# A minibinder on the helical face of a Brachyspira repeat protein

The surface our binder covers is a stretch of helix where small hydrophobic patches lie among polar and charged side chains. It belongs to a tetratricopeptide repeat protein from Brachyspira, and our sequence may be just one domain of it. Every structure and binding change here comes from a computer model's assessment of predicted interfaces, with nothing measured.

The target: CNLGQYEEAIKDYNKTMELDHNESSDVYNNRGIAKYNLGQHEEAIKDYNKAIELNPNESAAYNNRGAAKKKLGQYEDALKDCKNALELCPNDKLFKENIKNIQNQYGLR

The starting binder, 69 residues long: SDEEEERIRKKAEEYAEILFRKYEKIKESGGGSLDELLDLIASIGAKYLSQEEFIEFLSLVIERLREIQ

The predicted pose of the binder on its target:
């Protein structure tokens, strides 16, 4: 699913676009990941928000924002983000596992 | 596979070395804030690395930063 989204973005990019929203989205998503792994969870969410604004179909950004929200104890919001990621990419094993872990560990539906 | 995992690790190691050499040059010029390092990390990932390679790259970068502390 992520590959299908990526392939579509590559095709559109190659046609005529001068601006590259997907590359900008990837930069913000990657910066968020780096901040997350350095423990800056609130700042990571701000970067993920920008990544999603620039590419609302970037399923990884929703999943990553969910992980940061989980670290902040925002479990219901984290579950919503992970479910949005799965909706965009229904066969992703990681997104399914993340949803299952949140539901089971914190008693959510 | 073990062979694909080794390729990912090798590429991640190569880019981690590139990152720190670029970052040292930035620090020599009077820069080197954490925000500059984060921007460089993100740009390398977006331009040169697949998602799997970026995650391995980032793991190596963070480990080295902790060793410097």
């Amino acid at each position: 699913c992520n590959l299908g989204q990526y392939e579509e973005a590559i095709k559109d990019y190659n046609k005529t676009m001068e601006l590259d929203h997907n590359e900008s989205s990837d930069v913000y998503n990657n910066r968020g990941i780096a901040k997350y792994n350095l423990g800056q969870h609130e700042e990571a969410i701000k970067d993920y928000n920008k990544a999603i604004e620039l590419n609302p179909n970037e399923s990884a950004a929703y999943n990553n924002r969910g992980a940061a929200k989980k670290k902040l104890g925002q479990y219901e919001d984290a579950l919503k983000d992970c479910k949005n990621a799965l909706e965009l990419c229904p066969n992703d094993k990681l997104f399914k596992e993340n949803i299952k872990n949140i539901q089971n560990q914190y008693g959510l539906r | 596979s073990d062979e694909e995992e080794e390729r990912i690790r090798k590429k991640a190691e190569e880019y981690a070395e590139i990152l720190f050499r670029k970052y040292e040059k930035i620090k020599e010029s009077g820069g080197g804030s954490l925000d500059e390092l984060l921007d460089l990390i993100a740009s390398i990932g977006a331009k040169y690395l697949s998602q799997e390679e970026f995650i391995e790259f980032l793991s190596l970068v963070i480990e080295r930063l902790r060793e410097i502390q």

The binder's helix 2 lies along target Asp26 to Lys35, with a salt bridge from binder Asp39 to target Arg31. Helix 3 covers target Asn30, Ile33, Ala34 and Asn37. We build each mutant on the working design, the best so far, and compare the two.

## Helix 2 and its neighbors

We begin with L38A+S43R, in helix 2, and predicted binding is much stronger. Binder Leu38 lies against target Arg31, Ala34 and Lys35; alanine keeps only Lys35. Arg43 reaches target Asn22, whereas serine has no lasting partner. The binder resettles, bringing its Leu34 to target Gln40 and its Ile41 to target Ala34. Less bulk and more reach may both help. This becomes the working design.

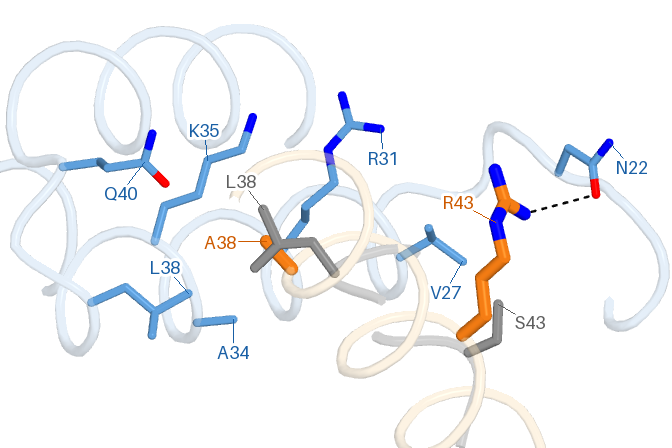
L38A+S43R near target Asn22, Arg31, Ala34 and Lys35, with old side chains gray, new ones orange and target residues blue. Each close-up shows one of several predicted models, with close polar atoms joined by dashes; the description keeps to bonds found in a majority of the models.

L34E+R43D, also in helix 2, is predicted to impair binding severely. The model cannot place the binder reliably, so we have no new contacts to read. The mutations replace the side chains touching target Gln40 and Asn22 with acids, which an already acidic target may repel.

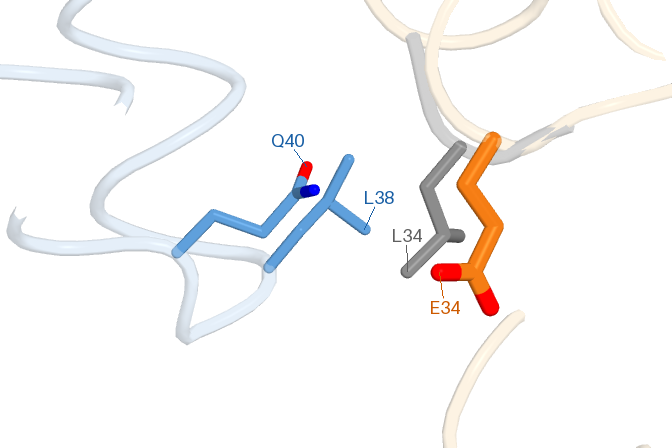
L34E overlaid on the working design's pose, near target Leu38 and Gln40.

With A46K+F54M+I62V+L65Y, spanning helices 2 and 3, predicted binding is essentially unchanged. Binder Lys46 forms a salt bridge with target Asp26, and Tyr65 leans on target Leu38, which Val62 leaves. As the binder moves, its Asp35 pairs with target Arg31. But Met54 loses phenylalanine's hold on target Asn30 and Ile33, and binder Leu58 also leaves Ile33. Gains and losses seem to cancel, and we keep the working design.

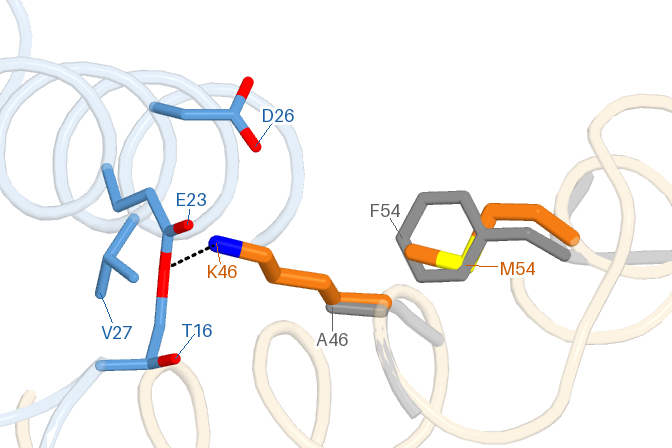
A46K+F54M near target Asp26 and Val27, with the old binder overlaid on the new pose.

Next is R43M+L58F, and the modelled interaction gets much weaker, with no dependable placement. Methionine removes the charge beside target Asn22. In helix 3, phenylalanine puts a rigid ring where leucine fits against target Ile33, Ala34 and Asn37. Either could be responsible.

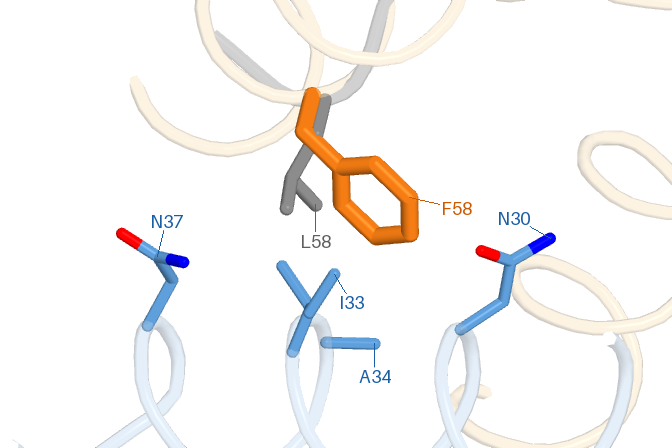
L58F overlaid on the working design's pose, near target Ile33, Ala34 and Asn37.

## The middle of the interface

A42H+R43V+A46E+I62E makes predicted binding far weaker, and the binder's position becomes uncertain. Binder Ala42 nestles against target Val27, Asn30 and Arg31, probably leaving little room for histidine. Arg43 is lost too, and the glutamates bring negative charge near target Asp26 and hydrophobic Leu38.

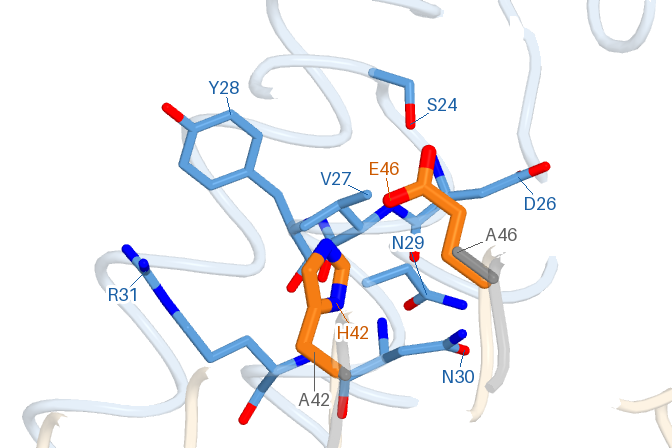
A42H+A46E overlaid on the working design's pose, near target Asp26, Val27, Asn30 and Arg31.

For A42F+F54S, the prediction is again much weaker binding, without a trustworthy complex. A ring at binder position 42 plausibly crowds the target helix, while serine at 54 is too short to cover target Asn30 and Ile33 as phenylalanine does.

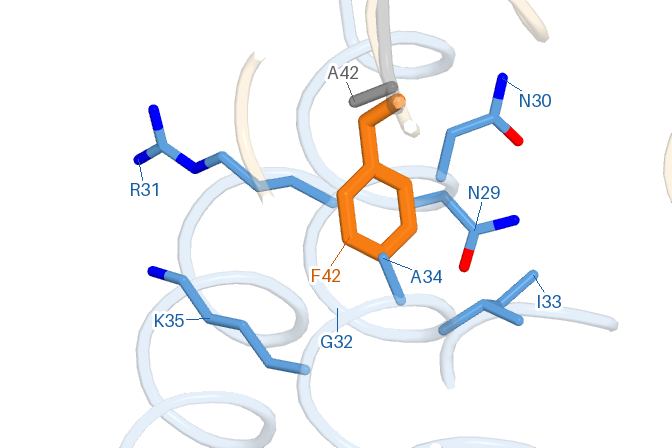
A42F overlaid on the working design's pose, near target Asn30, Arg31 and Ala34.

A46Q+I62L is predicted to impair binding. Binder Gln46 rests against target Val27, which alanine only grazes, and Leu62 keeps isoleucine's partners, target Asn37 and Leu38. The binder moves, gaining a salt bridge from its Lys47 to target Asp20 but bringing its Asp35 near target Glu43. That repulsion may contribute, though the contacts give no clear explanation.

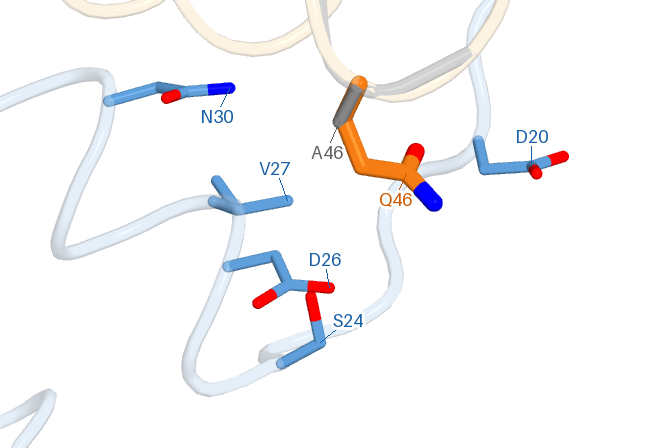
A46Q near target Asp26, Val27 and Asn30, with the old binder overlaid on the new pose.

Now take D35S+D39N, in helix 2: the modelled interaction gets far weaker. Binder position 35 makes only glancing contact either way, but neutral Asn39 offers target Arg31 just a hydrogen bond in place of the salt bridge. Binder Phe54 also slips off target Ile33. The lost charge pairing is the likeliest cause.

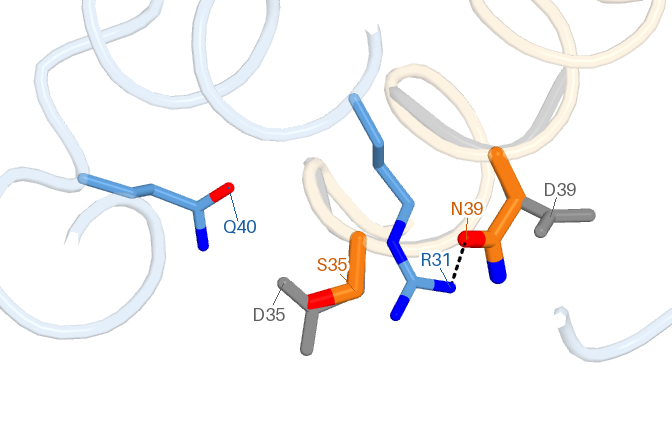
D35S+D39N near target Arg31 and Gln40, with the old binder overlaid on the new pose.

## Where helices 2 and 3 meet the target

I41Y+A42M+F54Y+L58V is predicted to impair binding greatly, leaving no credible arrangement. Binder positions 41 and 42 grow against target Ala34 and Asn30, position 54 gains a hydroxyl near target Ile33, and 58 shortens. Crowding in one place and a gap in another could spoil the fit.

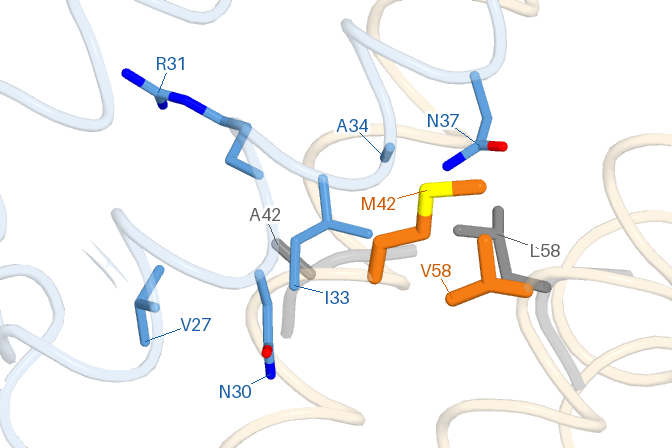
A42M+L58V overlaid on the working design's pose, near target Val27, Asn30, Ile33 and Ala34.

With A46V+I62W, predicted binding is much weaker. Binder Val46 meets target Asp26 and Val27, Arg43 gains target Val27 and a hydrogen bond to the backbone of Asp20, and Trp62 still touches target Asn37 and Leu38. However, binder Leu58 loses target Ala34 and Asn37. The large indole may lever helix 3 away.

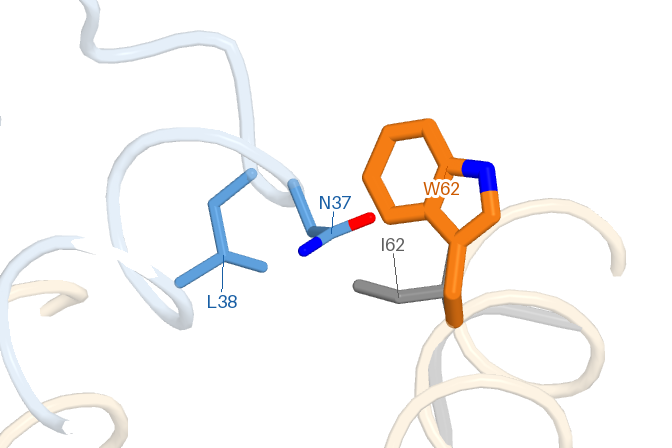
I62W near target Asn37 and Leu38, with the old binder overlaid on the new pose.

The modelled interaction also gets far weaker with A46M+L58Y, which the model cannot dock with confidence. Methionine lengthens a binder side chain that only brushes target Val27 and Asn30. Tyrosine is probably too bulky for leucine's place against target Ile33, Ala34 and Asn37.

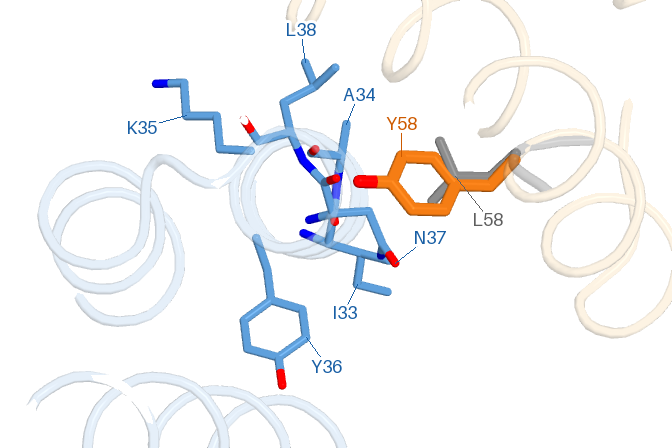
L58Y overlaid on the working design's pose, near target Ile33, Ala34 and Asn37.

For A46V+F54R, predicted binding is weaker. Binder Val46 fits against target Asp26, Val27 and Asn30, and Asp35 pairs with target Lys35. Yet Arg54 only skims target Asn30 and gives up Ile33, while binder Leu58 leaves target Ile33 and Ala34. Uncovering this hydrophobic patch seems to outweigh the gains.

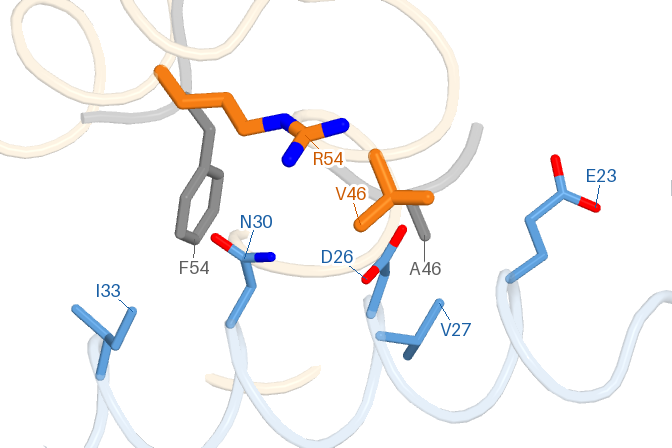
A46V+F54R near target Asp26, Val27, Asn30 and Ile33.

F54N+I62H, both in helix 3, is predicted to impair binding heavily, and no reliable pose emerges. Polar groups replace the hydrophobic side chains facing target Ile33 and Leu38, and would likely make poor partners for either.

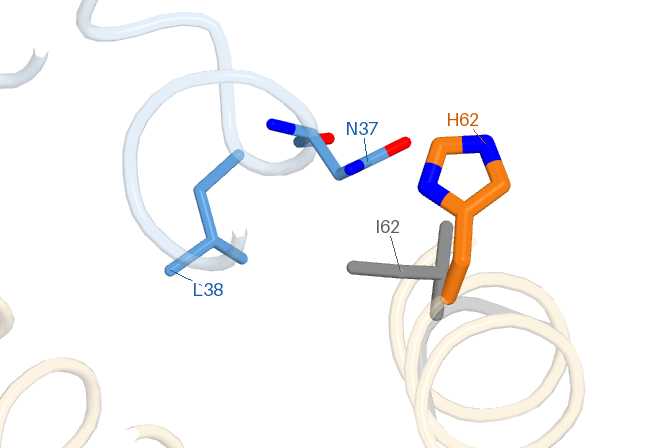
I62H overlaid on the working design's pose, near target Asn37 and Leu38.

Then comes S29A+A42G+A46V+I62V, and the modelled interaction gets stronger. Binder position 29, in helix 1, has no lasting target contact before or after. Gly42 trades alanine's packing for a hydrogen bond from its backbone to target Asn30. Val46 covers target Asp26 and Val27, and Val62 keeps only target Asn37. Binder Leu34 gains target Lys35 and Glu43, and binder Asp35 pairs with target Arg31. Smaller residues at 42 and 62 may allow a closer seat, though no mutation is tested alone. This is our new working design.

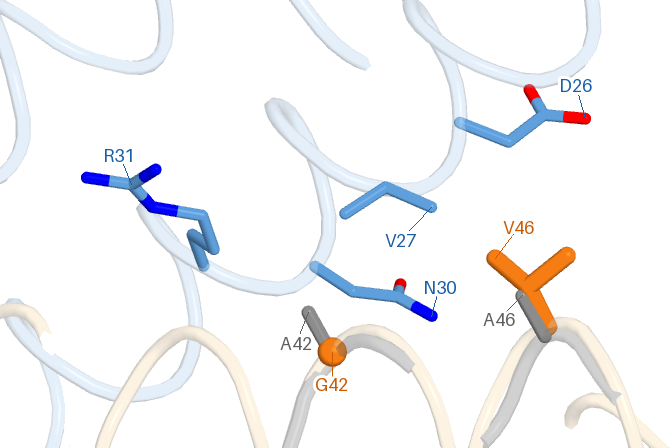
A42G+A46V near target Asp26, Val27, Asn30 and Arg31, with the old binder overlaid on the new pose.

## Helix 1 and the edge of the interface

R21N+K47H+L58K+L65A, across all three helices, leaves predicted binding much weaker. In helix 1, Arg21 lies against target Tyr6 and hydrogen-bonds to it; asparagine does neither. Binder Lys58 keeps target Ile33 but loses Ala34 and Asn37, while position 65 still only grazes target Leu38. Gains, including binder His47 against target Thr16, apparently cannot compensate.

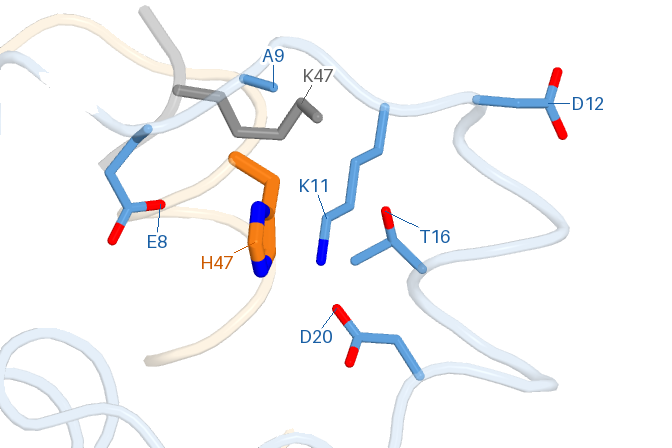
K47H near target Asp12, Thr16 and Asp20.

R21A+K22L+I26V+V46A is predicted to impair binding sharply. Binder Leu22 finds target Ile10 and Tyr13, and position 26 stays clear of the target. But Ala21 loses the hydrogen bond to target Tyr6, and Ala46 loses target Asp26. Binder Leu34 and Ala38 also leave target Glu43 and Arg31, respectively. Shortening 21 and 46 may loosen the whole fit.

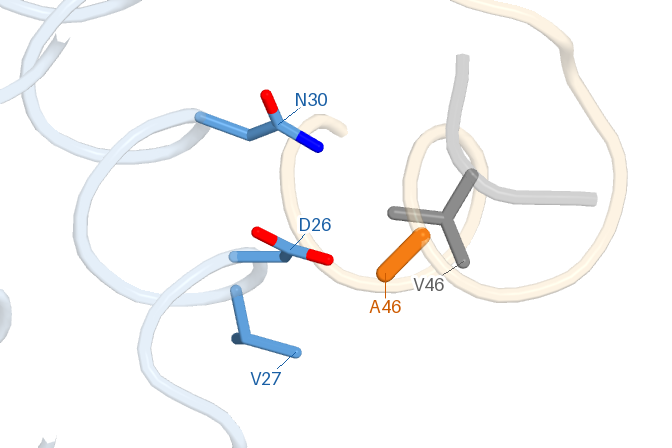
V46A near target Asp26, Val27 and Asn30.

## What this surface asks of a binder

The best design carries S29A+L38A+A42G+S43R+A46V+I62V. Its predicted binding is far stronger than the starting binder's, and its interface is modelled with confidence.

Its sequence: SDEEEERIRKKAEEYAEILFRKYEKIKEAGGGSLDELADLIGRIGVKYLSQEEFIEFLSLVVERLREIQ

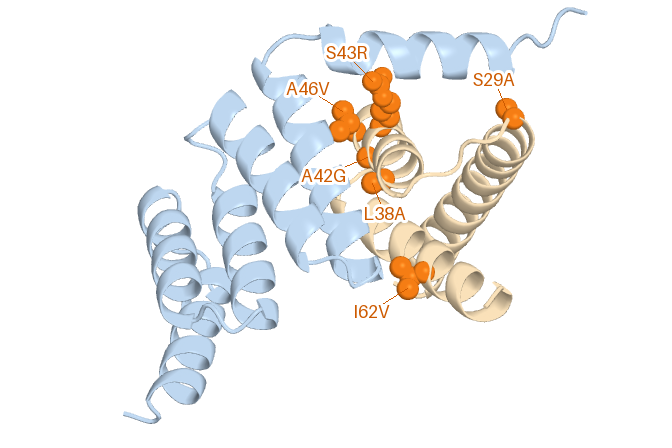
The final complex, with the target pale blue, the binder pale orange and side chains that differ from the start as orange spheres.

Because the mutations come in groups, preferences at single positions are inferences. In helix 2, the predictions favor small residues close to the target: alanine at 38, glycine at 42 and, alongside that glycine, valine at 46. They favor binder Asp39, joined by Asp35, pairing with target Arg31, and binder Leu34 against target Lys35, Gln40 and Glu43. Every mutant replacing binder Arg43, which ends up against target Tyr13 and Val27, or binder Arg21, at target Tyr6, fares much worse.

In helix 3, the predictions favor hydrophobic cover for target Ile33, Ala34 and Asn37: leucine at 58, a compact valine or isoleucine at 62, and phenylalanine at 54, although methionine is tolerated there in one combination. They argue against bulk at binder position 42, rings at 58 or 62, polar replacements on this face of helix 3, and new acids at 34, 43 or 46.